# Shaping a minibinder for a bacterial phosphatase

The target is a bacterial protein described as a DSP-PTPase phosphatase fused to an NAD+ kinase domain. The sequence used here may cover just one domain.

Target sequence: MLNQIKNYVQLTPTIGTSGQPTADQFSVIADAGYQSIINLAMPDSDYAIATEGSIVTTLGMAYIHIPVPFEQPTAQHLKIFIQVMDAFADRNVWVHCAANYRVSAFLYHYRQLRQGCSAQVARSPMFERWKPDDVWQAFLDLEHHKLGLDHA

Starting minibinder, 69 residues: VLAGMSREELVRYYFYLRRRLREAFEAESGGPASDEDDERIEYRLNKLFRSELGDETYRELKERVRARL

The site on the target includes an acidic loop carrying Asp44 and Asp46, an aromatic patch around Phe70, Tyr101 and Trp130, and a polar edge at Lys6 and Asn7. The binder meets it mainly through helices 2 and 3.

All structures here are modeled, and every verdict on binding is a prediction from them, not a measurement. Each mutant of the binder is compared with its parent, the best design so far.

## Helix 2 and its neighbors

Binder Glu39, in helix 2, rests against target Phe70 and forms a salt bridge with Arg102. Does Glu39→Ile strengthen predicted binding?

Yes, it is predicted to, and this mutant becomes the parent. Ile39 gives up the salt bridge, keeps target Phe70 and reaches Ala98. A branched hydrocarbon probably suits these nonpolar neighbors better than a carboxylate, which is costly to remove from water.

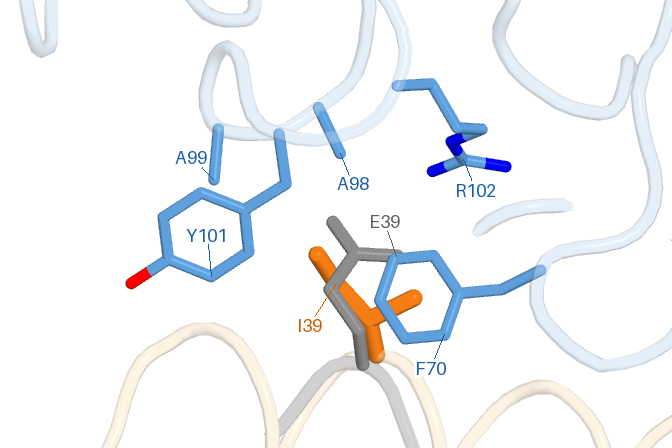
Glu39→Ile, with the old side chain gray, the new one orange, and target residues including Phe70, Ala98 and Arg102 blue. In every panel, a dashed line is a polar contact in that particular model; the text counts only contacts that most of the models share.

Further along helix 2, Arg44 forms a salt bridge with target Glu71. Is the Arg44→Lys mutant expected to bind worse?

No, about equally in the model, so the parent stays. Lys44 finds no steady partner, and binder Arg50 loses its bridge to target Asp44. The contacts do not explain why these losses cost so little.

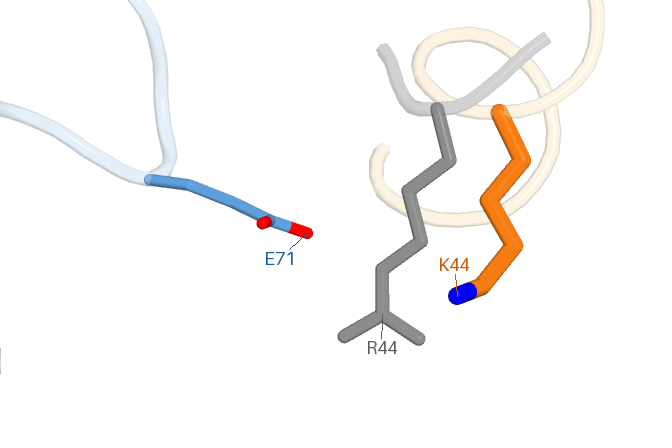
Arg44→Lys beside target Glu71.

Arg18 in helix 1 pairs with target Asp46. In helix 2, Arg40 pairs with target Asp133 and touches Phe70, while Arg50 pairs with target Asp44. Is Arg18→Leu + Arg40→Lys + Arg50→Lys predicted to bind more tightly than the parent?

No; predicted binding is far weaker, and the mutant cannot be placed reliably on the target. Disturbing several salt bridges at once may be responsible, but no single mutation can be blamed.

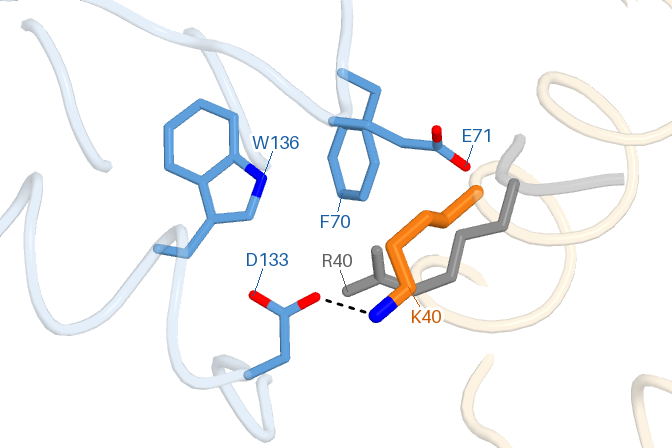
Arg40→Lys with target Phe70, Glu71, Asp133 and Trp136.

## The polar edge

Asp35, in binder helix 2, forms a salt bridge with target Lys6, hydrogen-bonds to Asn7 and lies against Ala99 and Tyr101. Does Asp35→Ser strengthen modeled binding?

No, it gets weaker in the model. Ser35 retains only target Tyr101. Elsewhere, binder Tyr14 settles against target Asp46, and binder Arg50 loses its salt bridge. Serine, short and uncharged, probably cannot replace the acid's polar links.

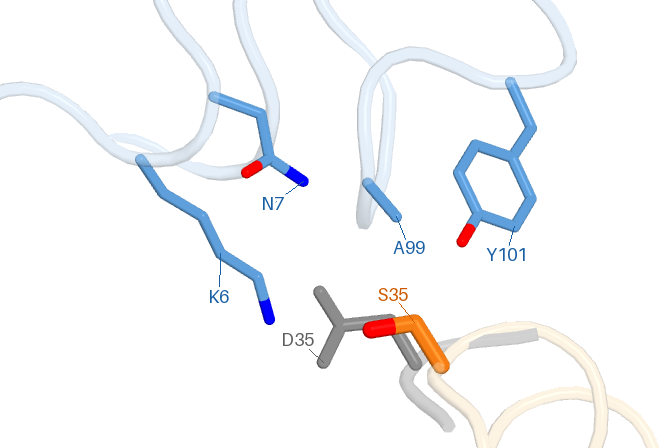
Asp35→Ser with target Lys6, Asn7, Ala99 and Tyr101.

While binder Asp35 holds that edge, Tyr14 in helix 1 hydrogen-bonds to target Asp46, and Arg66 in helix 3 to the backbone of target Pro43 and Ser45. Is Tyr14→Arg + Asp35→Trp + Arg66→His expected to bind worse?

Yes, far worse by prediction, with no trustworthy arrangement of the complex. Tryptophan cannot form a salt bridge and histidine has less reach than arginine, but the individual effects cannot be separated.

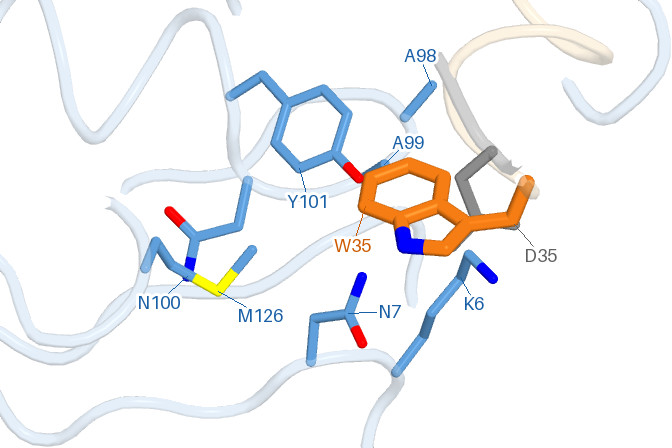
Asp35→Trp laid onto the parent's pose, near target Lys6, Asn7, Ala99 and Tyr101.

## The aromatic patch

Binder Arg40 meets target Phe70 and Asp133, binder Arg66 holds the acidic loop's backbone, and the binder's terminal Leu69 leans on target Asp46 and Tyr47. Is Arg40→Val + Arg66→Lys + Leu69→Lys predicted to bind more tightly?

No; computed binding is far weaker, and the placement is too uncertain to read contacts from. Loosening two separate parts of the interface together is a plausible cause.

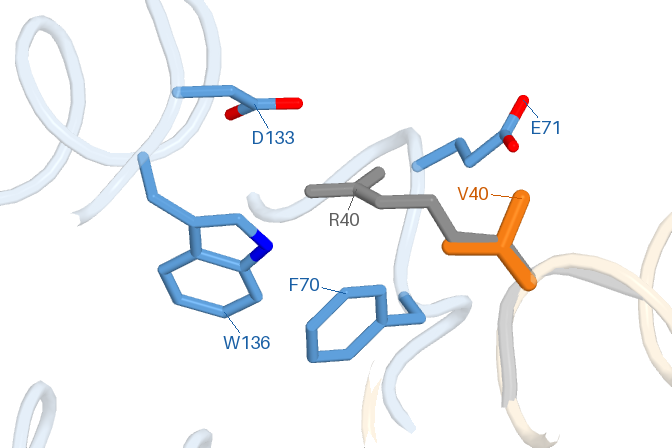
Arg40→Val laid onto the parent's pose, with target Phe70, Glu71, Asp133 and Trp136.

Glu36, in helix 2, sits among target Phe70, Tyr101 and Trp130. It hydrogen-bonds to that tryptophan but lies near the like charge of target Asp133. Does Glu36→Asp strengthen predicted binding?

No, predicted binding gets weaker. Asp36 still touches the rings but loses the hydrogen bond, and binder Asp35 and Ile39 slip off target Ala99 and Ala98, respectively. The shorter acid avoids target Asp133, yet seems to fit the patch less well.

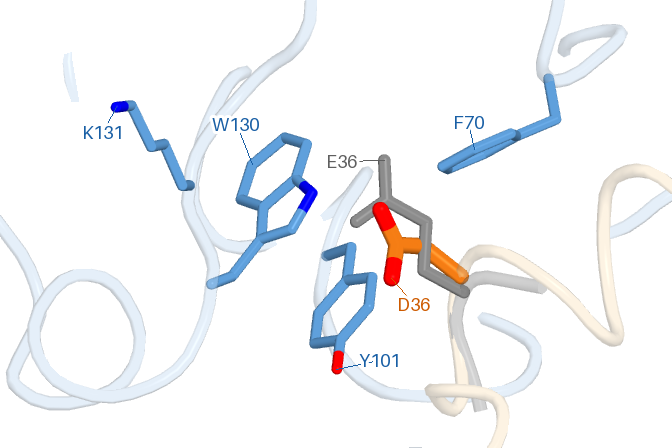
Glu36→Asp with target Phe70, Tyr101 and Trp130.

The parent therefore still has Glu36 among those rings, bonded to target Trp130. Is the Glu36→Phe mutant expected to bind worse?

No, it is predicted to bind better, and it becomes the parent. Phe36 contacts target Phe70, Tyr101, Trp130, Asp133 and Trp136. A neutral ring likely fills this patch better while removing the charge repulsion.

Other contacts shift too. Binder Asp35 leaves target Ala99 but gains a hydrogen bond to Tyr101 and a salt bridge with Arg129. Binder Tyr43 reaches target Phe70, while binder Arg18 loses its bridge to target Asp46.

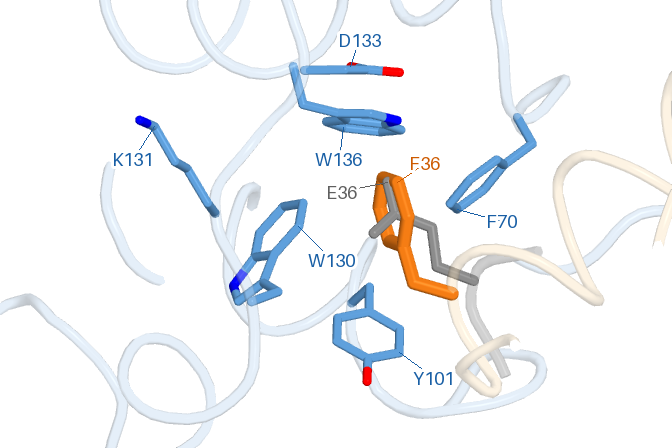
Glu36→Phe with target Phe70, Tyr101, Trp130, Asp133 and Trp136.

## The acidic loop

In this parent, Arg66 of helix 3 hydrogen-bonds to the backbone of target Pro43 and Ser45 and lies against Asp46. Is Arg66→Asn predicted to bind more tightly?

No; modeled binding is weaker. Asn66 touches target Asp46 and bonds to its backbone, but the original bonds are gone. Arginine's length and branching hydrogen-bond donors probably let it span more of the loop.

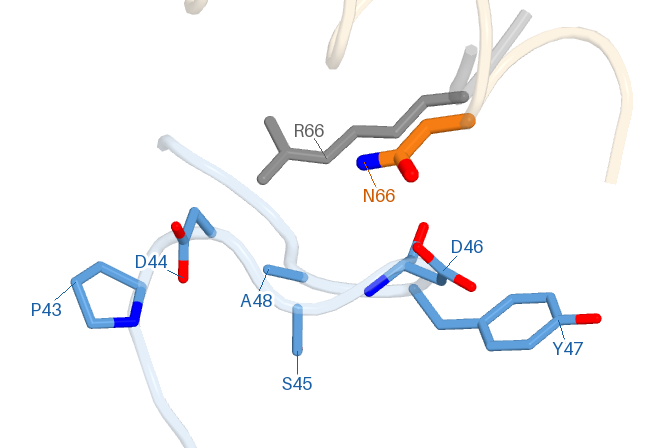
Arg66→Asn beside the target loop from Pro43 to Ala48.

Glu42 in helix 2 touches target Ser45 and Asp46, bonding to the latter's backbone despite their like charges. Binder Arg40 now rests only on target Phe70, and binder Leu69 on target Asp46 and Tyr47. Does Arg40→Glu + Glu42→Leu + Leu69→Ala strengthen computed binding?

No, computed binding gets far weaker, and no dependable complex emerges. Any relief from repulsion at position 42 may be outweighed by the lost hydrogen bond, a new acid near target Asp133 or the smaller terminal side chain.

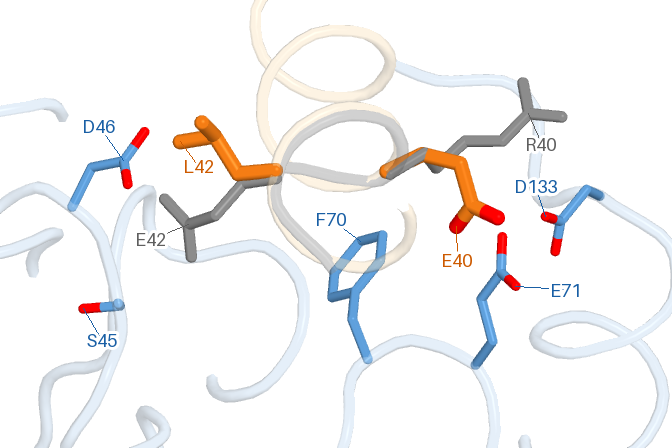
Glu42→Leu and Arg40→Glu laid onto the parent's pose, with target Ser45, Asp46, Phe70 and Asp133.

Tyr58 in helix 3 lies against target Asp44 and hydrogen-bonds to it. Binder Arg18 only grazes target Asp46, and binder Leu69 covers target Asp46 and Tyr47. Is Arg18→Gln + Tyr58→Phe + Leu69→Phe expected to bind worse?

Yes, the prediction is far worse. Gln18 and Phe69 keep their predecessors' contacts, and binder Glu42 gains a hydrogen bond to target Ser45. Phe58 still touches target Asp44 but cannot hydrogen-bond to it. The missing hydroxyl is one suspect and the lost charge at position 18 another, though neither is tested alone.

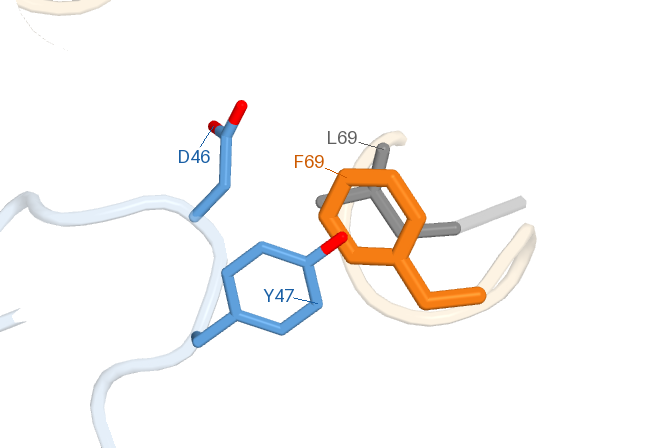
Leu69→Phe with target Asp46 and Tyr47.

Binder Tyr14 hydrogen-bonds to target Asp46, and Tyr43 in helix 2 lies along target Pro69, Phe70 and Glu71. Lys62 in helix 3 pairs with target Asp46 and bonds to the backbone of Asp44. Is Tyr14→Phe + Tyr43→Phe + Lys62→Phe predicted to bind more tightly?

No; expected binding is far weaker, and the binder's position is uncertain. Phenylalanine offers neither a donor nor a charge, so the acidic loop probably loses partners it needs. Each mutation's share is unknown.

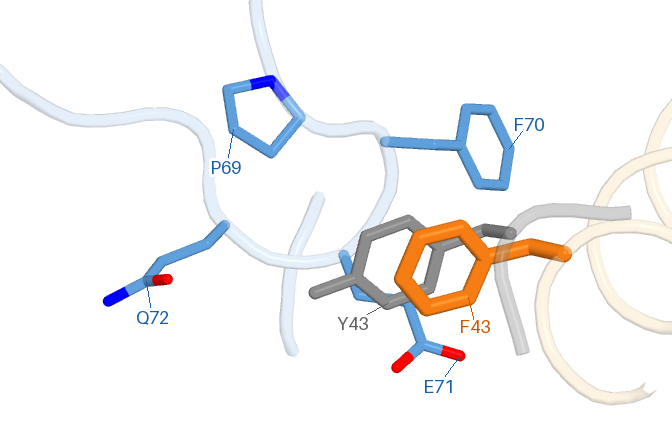
Tyr43→Phe with target Pro69, Phe70, Glu71 and Gln72.

Arg50 in helix 2 forms a salt bridge with target Asp44. Does Arg50→Ile strengthen predicted binding?

No, it is predicted to get far weaker. Ile50 hardly reaches target Asp44, and binder Tyr58 loses hold of that residue too. New hydrogen bonds from binder Glu42 and Asn46, to target Ser45 and Asp44 respectively, do not compensate. Since the same bridge disappears at little cost with Arg44→Lys, the damage may come from removing the charge altogether or from dislodging binder Tyr58.

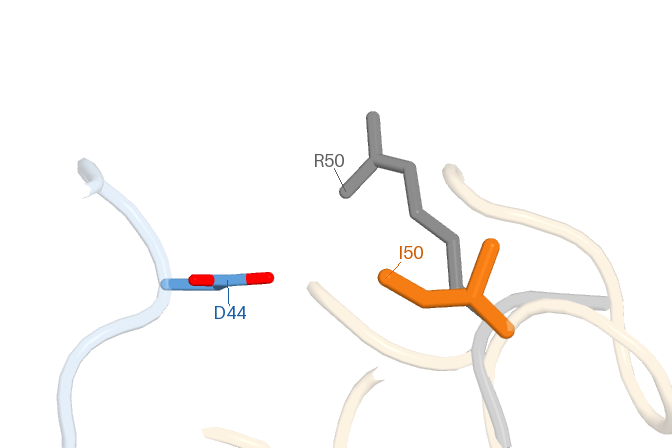
Arg50→Ile beside target Asp44.

## Outside the contact surface

Gly4, in the binder's opening loop, has no lasting contact with the target. Is Gly4→Ser expected to bind worse?

No, about equally by prediction, and the parent is kept. Ser4 has no steady partner either, which probably explains the indifference.

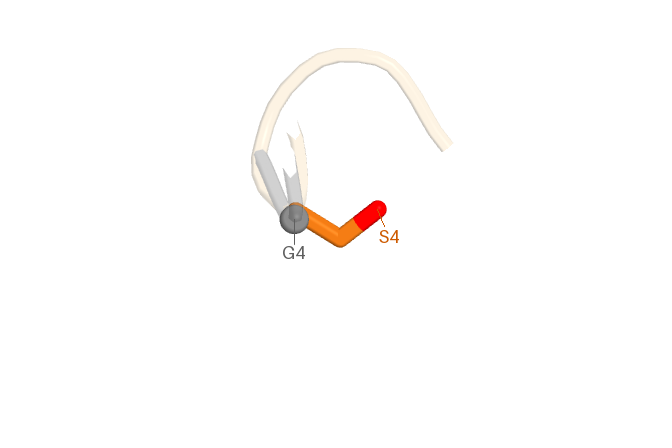
Gly4→Ser, with no target residue close enough to be drawn.

## Helix 2 across the edge and patch

Binder Asp35 pairs with target Lys6 and Arg129 and hydrogen-bonds to Asn7 and Tyr101. On the same binder helix, Asp38 has no steady target contact and Arg40 touches target Phe70. Is Asp35→Glu + Asp38→Glu + Arg40→Lys predicted to bind more tightly?

Yes, it binds more tightly in the model and becomes the parent. Glu35 keeps the polar links and adds target Ala99, Lys40 keeps target Phe70 and pairs with Asp133, and Glu38 remains unengaged. Binder Arg18 regains its bridge to target Asp46, while binder Tyr14 loses its bond there and binder Ile39 leaves target Ala98. Keeping the charges while adjusting their reach may improve the fit, but the credit belongs to the set. Arg40→Lys also appears in an earlier, far worse mutant, so its company matters.

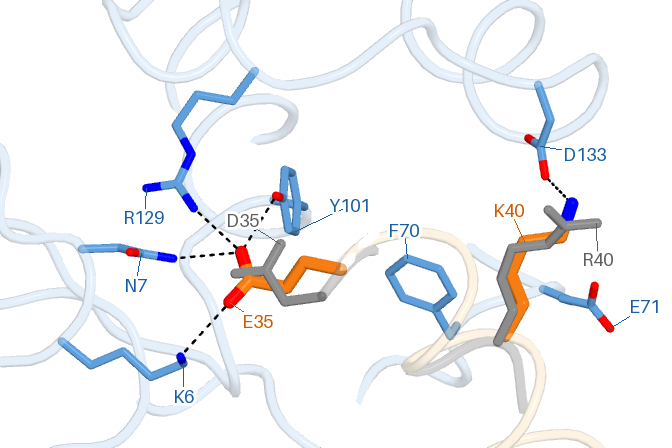
Asp35→Glu and Arg40→Lys with target Lys6, Asn7, Phe70, Tyr101, Arg129 and Asp133.

Binder Phe36 nestles among target Phe70, Tyr101, Trp130, Asp133 and Trp136. Does Phe36→Gln strengthen modeled binding?

No, modeled binding gets weaker. Gln36 hydrogen-bonds to target Trp130 and the backbone of Lys131 and Asp133, but loses Trp136. Binder Lys40 gains packing against target Glu71 and Asp133, whereas binder Glu35 and Tyr43 lose target Arg129 and Phe70, respectively. Filling this patch with a ring seems worth more than extra hydrogen bonds.

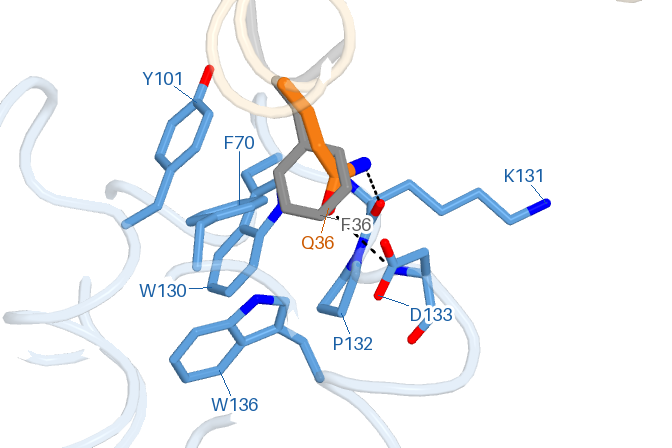
Phe36→Gln with target Phe70, Tyr101, Trp130, Lys131, Asp133 and Trp136.

## The whole interface

The best design carries Asp35→Glu + Glu36→Phe + Asp38→Glu + Glu39→Ile + Arg40→Lys. It is predicted to bind far better than the starting design, and its interface is modeled with confidence.

Final sequence: VLAGMSREELVRYYFYLRRRLREAFEAESGGPASEFDEIKIEYRLNKLFRSELGDETYRELKERVRARL

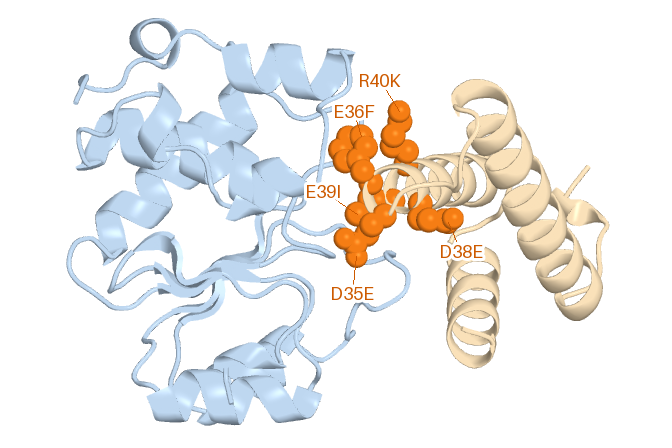
The final complex, with the target pale blue, the binder pale orange and side chains that differ from the start as orange spheres.

At the target's aromatic patch, the predictions favor nonpolar side chains: phenylalanine at binder position 36 and isoleucine at 39, each supported by a single mutation. Beside them, they favor an acid at 35, facing target Lys6 and Arg129, and a positive charge at 40, facing target Asp133. Glutamate and lysine there are supported only as part of a combination.

At the acidic loop, the predictions favor long basic side chains and hydrogen-bond donors. The evidence is most direct for binder Arg50 and Arg66, while contacts and combined mutations also point to binder Arg18, Tyr58 and Lys62. The predictions argue against an acid or amide at 36, serine at 35, a shorter side chain at 66, and nonpolar replacements for the loop's polar partners.